The target is shikimate kinase: MAEKRNIFLVGPMGAGKSTIGRQLAQLLNMEFIDSDNEIEQRAGADISWIFDIEGEDGFRKREERIINELTQKQGIVLSTGGGAILSKETRNHLSARGIVIYLQTTVDKQFERTQRDKKRPLLQGVEDVRKVLEDLAQVRNPLYEEVADITLPTDEQSAKLMASHIVELIDNFNS

The starting antibody Fv, numbered sequentially along each chain: VH: EVQLVESGGGLVQPGGSLRLSCAASGYTSSELGLNWVRQAPGKGLEWMGWITSDNDTTIYADSVKGRFTFSLDTSKSTAYLQMNSLRAEDTAVYYCARISSGSAFSYWGQGTLVTVSS VL: DIQMTQSPSSLSASVGDRVTITCKASQNINSYLAWYQQKPGKAPKALIYSADNLTSGVPYRFSGSGSGTDFTLTISSLQPEDFATYYCQQEYRGTITFGQGTKVEIK

The predicted pose of the binder on its target:
């Protein structure tokens, strides 16, 4: 039997990486891992705590380390944080070690989905959330595009339907 | 599943020292991070601090700074709490705890009792 | 330090009663608040995180609300297993403090 390739989900906050990733892993009979959850479990603290104590720089060091470790596994579906691709080392590991899927979403959809999420450090205490999301997109979208093997717009479809579509795209990509 | 087990509690005289252990299991990583929380008999919960092997960060609550030291042995998946210059007000059940999702401590040990008495 | 003040310190209630417990922060903590249940001789059990999110496996009769400085834990219909002490806890900007606790006793 051929060894299952890793699948890495990238994209901005609110793109549904974890929900779609869990469904995808179930369909493919693969392990699902969320790198943000792994950071929290190893630290014994949530991400907002890590930002408060260690700063964004401390969080990005943890993020880079853990993604390097996780991407050395085989047969996983990995959901990455929206800022993970800011690290060139991370982009190189994702590109080399699996199939990278960019889940696109609009700033409008991000704004809708993140308004109730008080635990997003980059949005904490911000007066104009939409402007922050736009600024993040301007910096990050080119990096998502650069690293992606497959790009898929996300919309109002269920996570299950999106995951099924991803399976078809992966099959076409490998053929 | 993550499990935490404290040990090393007991009776100690004022001015004495004691070392507590927190054995962690159910991790898939060599890194370790956790919080210490104590509860005096009949009283509320008091956070004591946080230690992590990744980035080598240790934070102490003001009430325990200088007298208590946290350490880790990641090869044994064990955290240690070294308590020095113990006082009667340090009498408490000592827990180690970890956050799961959100800001809540979802994983707790059973606790170990430290009694500081003449 | 951010002080967390619970009210009441204790209360007596009957099975089936609606119980509310409040927690007040000395400053704005947004929604960085959790609620715990603790029974004698046991470690605390997380009920609510981020002010209003129910922890997995916690019955729906428990709910949390509030943001900023004023927070409430509600038990819609008190059950025999709910007689315990309840604590709020904030986790805001690198600090962690607990409320003093609210003991819920059988009437």
């Amino acid at each position: 039997m051929a060894e299952k390739r890793n699948i890495f989900l990238v994209g901005p906050m609110g793109a549904g990486k974890s929900t779609i990733g869990r469904q995808l892993a179930q369909l493919l009979n693969m392990e699902f891992i969320d790198s943000d959850n792994e950071i929290e479990q190893r630290a014994g603290a949530d991400i907002s705590w890590i930002f408060d104590i260690e700063g964004e720089d401390g969080f990005r060091k943890r993020e880079e380390r853990i993604i390097n470790e996780l991407t050395q596994k085989q047969g996983i579906v990995l959901s990455t944080g929206g800022g993970a691709i800011l690290s060139k080392e991370t982009r190189n590991h994702l590109s080399a070690r699996g199939i990278v899927i960019y889940l696109q979403t609009t700033v409008d959809k991000q704004f809708e989905r993140t308004q109730r999420d008080k635990k997003r450090p980059l949005l904490q205490g911000v007066e104009d959330v939409r402007k922050v999301l736009e600024d993040l997109a301007q910096v990050r979208n080119p990096l998502y595009e650069e690293v992606a093997d497959i790009t898929l717009p996300t919309d109002e479809q269920s996570a299950k339907l999106m995951a099924s579509h991803i399976v078809e795209l992966i099959d076409n990509f490998n053929s | 599943e993550v499990q935490l087990v404290e040990s090393g509690g007991g009776l100690v005289q004022p001015g004495g020292s004691l070392r507590l252990s927190c054995a962690a299991s159910g991790y898939t990583s060599s890194e370790l991070g956790l919080n210490w929380v104590r509860q005096a008999p009949g009283k509320g919960l008091e956070w004591m601090g946080w230690i992590t092997s990744d980035n080598d960060t240790t934070i102490y609550a003001d009430s325990v700074k200088g007298r208590f030291t946290f350490s880790l042995d990641t090869s044994k998946s064990t955290a240690y709490l070294q308590m020095n210059s113990l006082r009667a007000e340090d009498t408490a059940v000592y827990y180690c705890a970890r956050i799961s999702s959100g800001s809540a401590f979802s994983y707790w040990g059973q606790g170990t009792l430290v009694t500081v008495s003449s | 330090d951010i002080q967390m003040t619970q009210s009441p310190s204790s209360l007596s209630a009957s099975v089936g009663d609606r119980v509310t417990i409040t927690c007040k922060a000395s400053q704005n903590i947004n929604s960085y608040l959790a609620w715990y249940q603790q029974k004698p001789g046991k470690a605390p059990k997380a009920l609510i995180y981020s002010a209003d999110n129910l922890t997995s496996g916690v019955p729906y009769r428990f709910s949390g609300s509030g943001s900023g400085t004023d927070f409430t834990l509600t038990i819609s219909s008190l059950q025999p297993e709910d007689f315990a002490t309840y604590y709020c806890q904030q986790e805001y900007r690198g600090t962690i403090t607990f409320g003093q606790g609210t003991k819920v006793e059988i009437k």

Every structure and binding outcome here is a computed prediction, not a measurement.

Q: Heavy-chain Gly33 hydrogen-bonds backbone to backbone with target Arg42, while heavy-chain Asn55 bonds to target Glu54, Arg65 and the Gly58 backbone. Does Gly33→Phe + Asn55→Thr favour binding?

A: It strongly disfavours predicted binding relative to the template, the best design so far. No reliable pose emerges. Phenylalanine may crowd the backbone contact, or threonine may fall short of asparagine's partners.

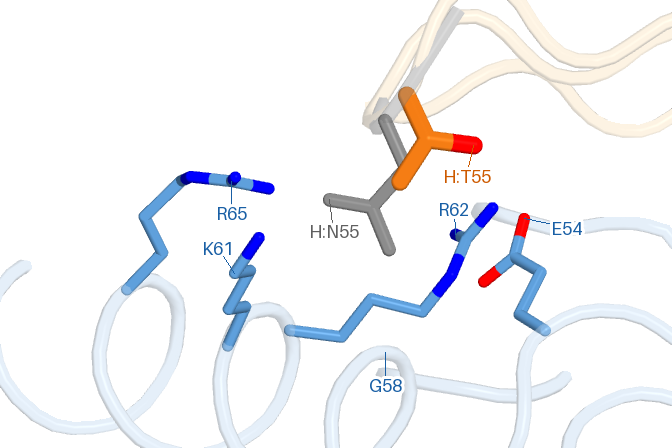
Heavy-chain Asn55→Thr, overlaid on the template's pose near target Glu54, Gly58 and Arg65, with the old side chain gray, the new orange and target residues blue. Throughout, dashed lines are the polar contacts of just the one model drawn; the description keeps to bonds found in a majority of the models.

Q: Is heavy-chain Gly33→Glu alone, at that backbone contact with target Arg42, worse than the template?

A: Yes, it is predicted to be far worse, and its placement is uncertain. A charge complementary to arginine does not rescue it, so the difficulty is probably space.

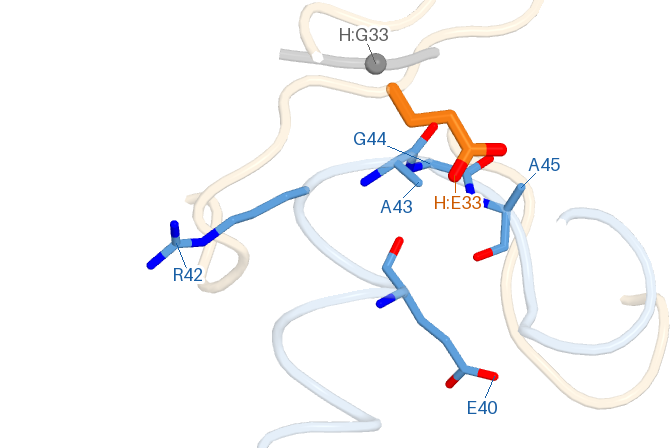
Heavy-chain Gly33→Glu, overlaid on the template's pose beside target Arg42, Ala43 and Gly44.

Q: Heavy-chain Ile99 rests on target Ala45. Light-chain Glu91 lies against target Trp49 and pairs with Lys119, despite the like charge of nearby Asp46. Is binding preserved with Ile99→Thr + Glu91→Asn?

A: No, predicted binding is reduced. Thr99 hydrogen-bonds to the backbone of target Gly44 and Ala45, and Asn91 to Asp46. These gains may not repay the lost salt bridge and Trp49 packing, and light-chain Ser31 also leaves target Lys118.

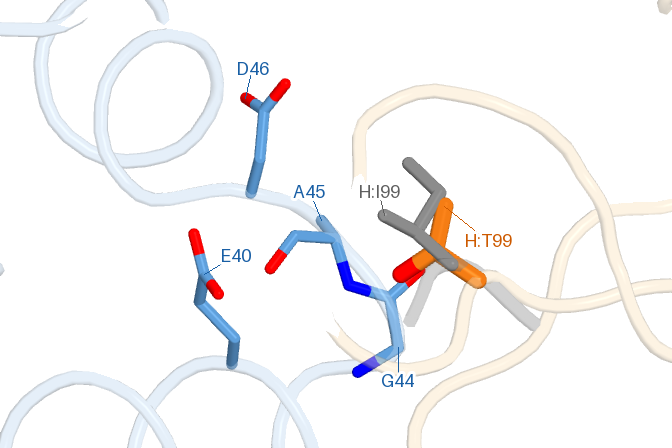
Heavy-chain Ile99→Thr with target Gly44, Ala45 and Asp46.

Q: Heavy-chain Tyr27 and Thr28 have no lasting contact with the target. What happens with Tyr27→Leu + Thr28→Leu?

A: Predicted binding stays level, and the template is kept. Leu27 remains out of contact and Leu28 only grazes target Gln41, so the new side chains probably bury little surface.

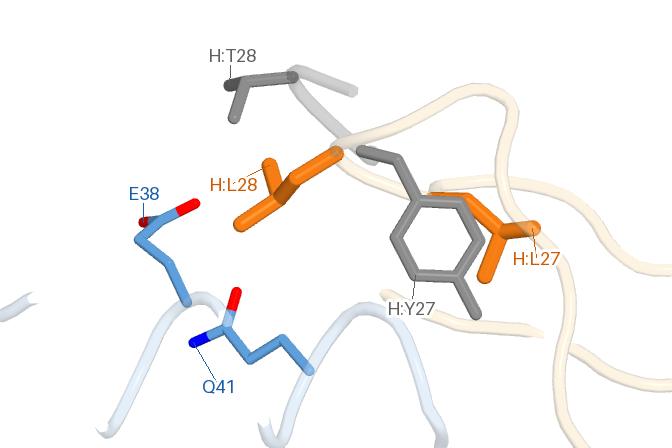
Heavy-chain Tyr27→Leu + Thr28→Leu near target Glu38 and Gln41.

Q: Heavy-chain Trp50 hydrogen-bonds to the target's Ala43 backbone and contacts Ala43, Ala45, Trp49 and Ile53. Is Trp50→Tyr predicted to strengthen or weaken binding?

A: Neither, so the tryptophan stays. Tyrosine keeps the hydrogen bond and all the packing except on Ala43. An aromatic ring with a donor group seems sufficient for this hydrophobic patch.

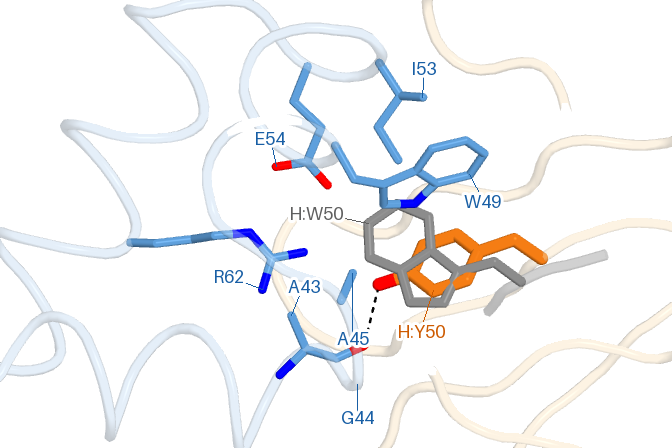
Heavy-chain Trp50→Tyr with target Ala43, Ala45, Trp49 and Ile53.

Q: Does heavy-chain Ile99→Val, shortening the CDR-H3 side chain that rests on target Ala45, favour binding?

A: It favours predicted binding, and this mutant becomes the template. Val99 fits against target Gly44, Ala45 and Asp46 and forms a backbone-to-backbone hydrogen bond with Gly44. Losing a methylene probably lets the two loops settle closer.

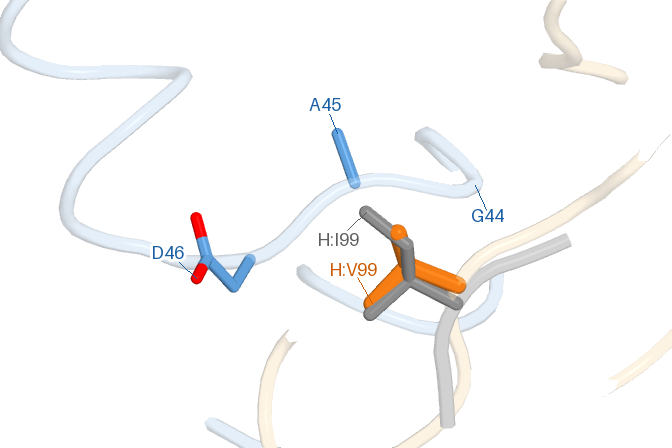
Heavy-chain Ile99→Val with target Gly44, Ala45 and Asp46.

Q: Heavy-chain Asn55 and Thr57 both hydrogen-bond to target Glu54. Heavy-chain Ser101 brushes target Asn37 and Glu40, and light-chain Asn30 brushes Gln124 and Gly125. Is Asn55→Phe + Thr57→Lys + Ser101→Gly + Asn30→Tyr worse than the template?

A: Yes, far worse in the prediction. Phe55 lies against target Lys61, Arg62 and Arg65, Lys57 against Glu54, and Tyr30 against Gly125, while Gly101 hardly reaches Glu40. The hydrogen bonds from positions 55 and 57 vanish, as does heavy-chain Gly33's bond to target Arg42. Packing appears a poor replacement for this polar network, though no substitution can be singled out.

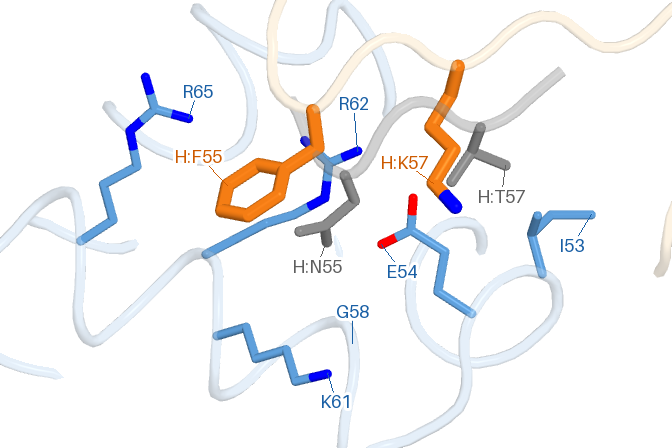
Heavy-chain Asn55→Phe + Thr57→Lys with target Glu54, Lys61, Arg62 and Arg65.

Q: Heavy-chain Glu31 skims target Arg42, and heavy-chain Asn35 bonds to the target's Gly44 backbone. Light-chain Ser31 and Ser50 touch target Lys118 and Lys119 respectively. Is binding preserved with Glu31→Asp + Asn35→Asp + Ser31→Thr + Ser50→Arg?

A: No, predicted binding falls sharply, leaving no dependable model of the complex. Aspartate lacks asparagine's hydrogen-bond donor, and arginine brings positive charge toward the target's lysines. Either could contribute.

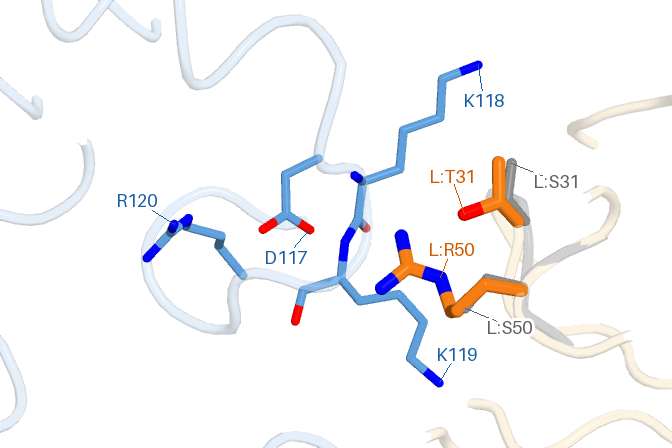
Light-chain Ser31→Thr + Ser50→Arg, overlaid on the template's pose near target Lys118 and Lys119.

Q: What happens when heavy-chain Gly33→Lys alters the residue bonded to the target's Arg42 backbone?

A: Predicted binding deteriorates greatly, with no trustworthy pose. Both charges have now fared badly alone, as did phenylalanine in combination. This suggests that the site lacks room for a long or bulky side chain, or needs glycine's backbone flexibility.

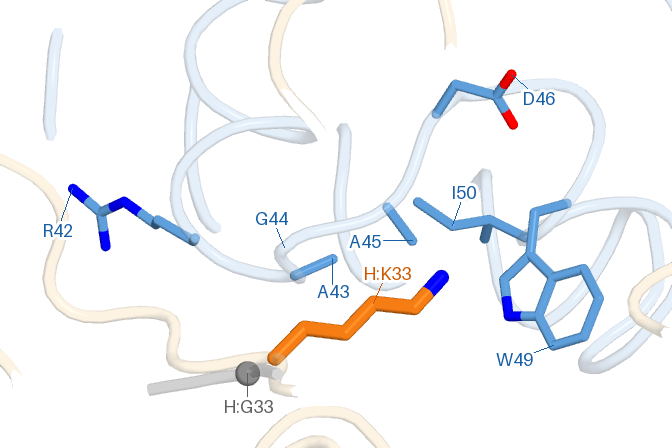
Heavy-chain Gly33→Lys, overlaid on the template's pose near target Arg42, Ala43, Gly44 and Ala45.

Q: Heavy-chain Ser29 touches target Arg42, while heavy-chain Arg98 bonds to the target's Gln41 backbone and contacts Gly44. Is Ser29→Tyr + Arg98→Lys predicted to strengthen or weaken binding?

A: It is predicted to strengthen it, and both substitutions enter the template. Tyr29 spreads over target Glu38, Gln41 and Arg42 and hydrogen-bonds to Gln41, while Lys98 keeps arginine's contacts. Heavy-chain Glu31 gains a salt bridge with target Arg42, albeit near the like-charged Glu69. Broader coverage of this helix plausibly helps, but the credit belongs to the pair.

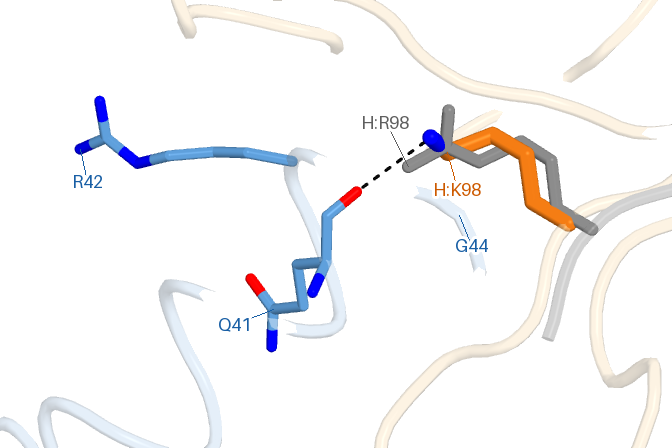
Heavy-chain Arg98→Lys with target Gln41, Arg42 and Gly44.

Q: Heavy-chain Tyr29 now covers target Glu38, Gln41 and Arg42, and heavy-chain Val99 hugs the target's Gly44–Asp46 loop. Does Tyr29→Ser + Val99→Ile favour binding?

A: It disfavours predicted binding. Ser29 reaches only target Arg42, Ile99 loses the Gly44 hydrogen bond and Asp46 contact, and heavy-chain Glu31's salt bridge disappears. Lys98 is still present, so it apparently cannot sustain the earlier gains alone.

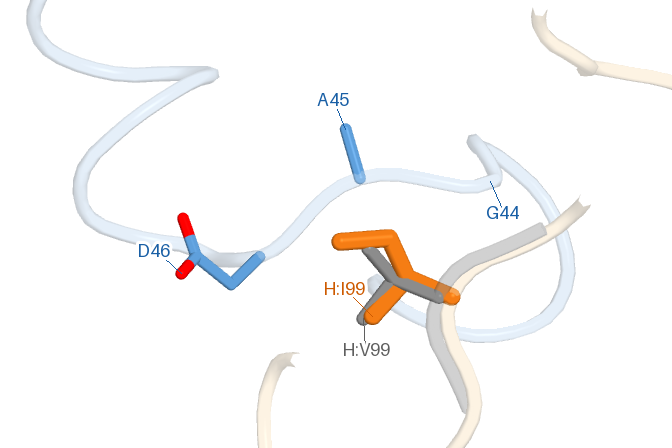
Heavy-chain Val99→Ile with target Gly44, Ala45 and Asp46.

Q: In this template, light-chain Glu91 bonds to target Ser48, contacts Trp49 and sits near Asp46, while light-chain Thr95 grazes Trp49. Is Glu91→Met + Thr95→Ser worse?

A: No, it is predicted to be equivalent, and the template stands. Met91 keeps the Trp49 packing and Ser95 remains marginal. Relief from Asp46's repulsion may offset lost hydrogen bonds, to Ser48 and between light-chain Gly94 and target Asp52.

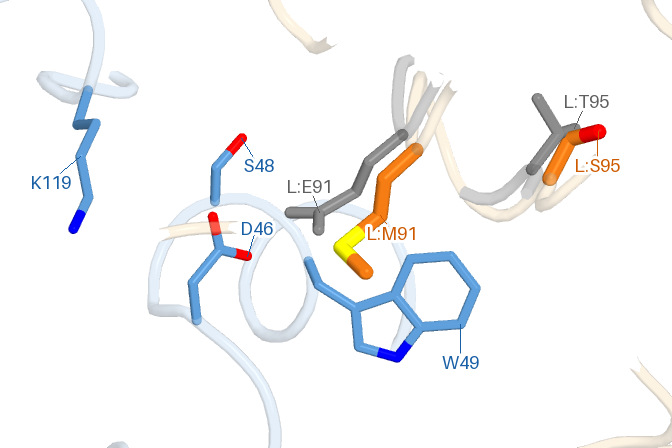
Light-chain Glu91→Met + Thr95→Ser with target Asp46, Ser48, Trp49 and Lys119.

Q: Heavy-chain Trp50 and light-chain Ile96 press on target Trp49. Heavy-chain Asn55 bonds to target Glu54, Gly58 and Arg65, and heavy-chain Lys98 to Gln41. Is binding preserved with Trp50→Leu + Asn55→Asp + Lys98→Ser + Ile96→Arg?

A: No, predicted binding is greatly reduced, and the docking is uncertain. Possible causes include losing an aromatic ring, placing an acid beside target Glu54, shortening position 98 and burying a charge against Trp49.

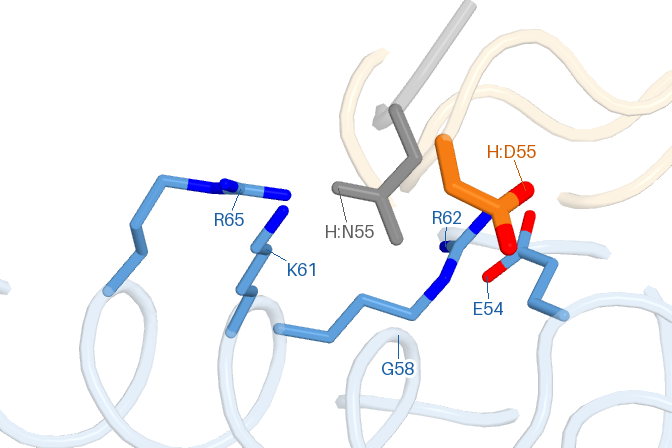
Heavy-chain Asn55→Asp, overlaid on the template's pose near target Glu54, Gly58 and Arg65.

Q: Heavy-chain Tyr27 brushes target Gln41 and Arg42, and heavy-chain Leu34 brushes Ala43. Light-chain Arg93 bonds through its backbone to target Asp52, and light-chain Ile96 contacts Trp49. What happens with Tyr27→Ile + Leu34→Val + Arg93→Lys + Ile96→Met?

A: Predicted binding improves, and the whole set is carried forward. Ile27 loses contact, while Val34, Lys93 and Met96 keep their predecessors' partners. Elsewhere, heavy-chain Tyr29 gains a bond to the target's Gln41 backbone but leaves Glu38, and heavy-chain Ser101 settles against target Asn37. These small shifts do not clearly explain the gain.

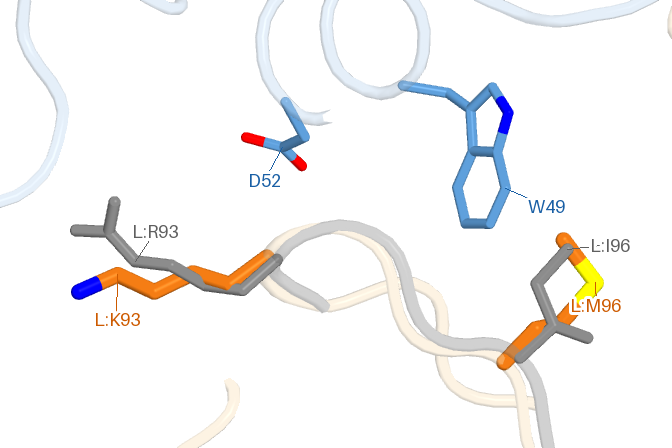
Light-chain Arg93→Lys + Ile96→Met with target Trp49 and Asp52.

That mutant is the best overall, predicted to bind far better than the start, with a confidently modelled interface: VH: EVQLVESGGGLVQPGGSLRLSCAASGITYSELGVNWVRQAPGKGLEWMGWITSDNDTTIYADSVKGRFTFSLDTSKSTAYLQMNSLRAEDTAVYYCAKVSSGSAFSYWGQGTLVTVSS VL: DIQMTQSPSSLSASVGDRVTITCKASQNINSYLAWYQQKPGKAPKALIYSADNLTSGVPYRFSGSGSGTDFTLTISSLQPEDFATYYCQQEYKGTMTFGQGTKVEIK

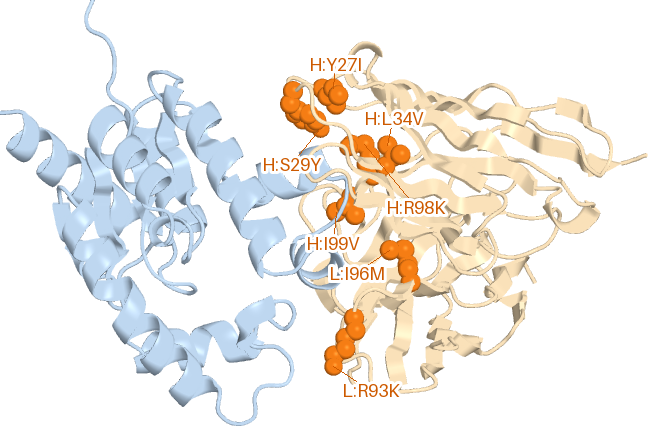
The final complex, with the target pale blue, the binder pale orange and side chains that differ from the start as orange spheres.

Q: What does this target want from a binder?

A: The predictions favour a close fit to the target's backbone from Gln41 to Asp46. Heavy-chain Gly33 and Val99 bond to it through their own backbones, and Asn35 and Lys98 add further hydrogen bonds. Valine outperforms isoleucine at 99, and Tyr29, introduced with Lys98, covers the adjoining helix.

The target's Trp49 and Ile53 patch suits hydrophobic partners: heavy-chain Trp47, Ile59 and tryptophan or tyrosine at 50, plus light-chain Met96. Target Glu54, Arg62 and Arg65 suit the short polar side chains of heavy-chain Thr52, Asp54, Asn55 and Thr57. Light-chain Tyr32 meets target Ser48, Lys119 and Gln124, while the light-chain backbone at 93 and 94 holds target Asp52.

The clearest thing to avoid is a long or bulky side chain at heavy-chain 33. Replacing heavy-chain Asn35 or Asn55, or putting arginine at light-chain 50 or 96, also accompanies large predicted losses, though only in combination with other substitutions.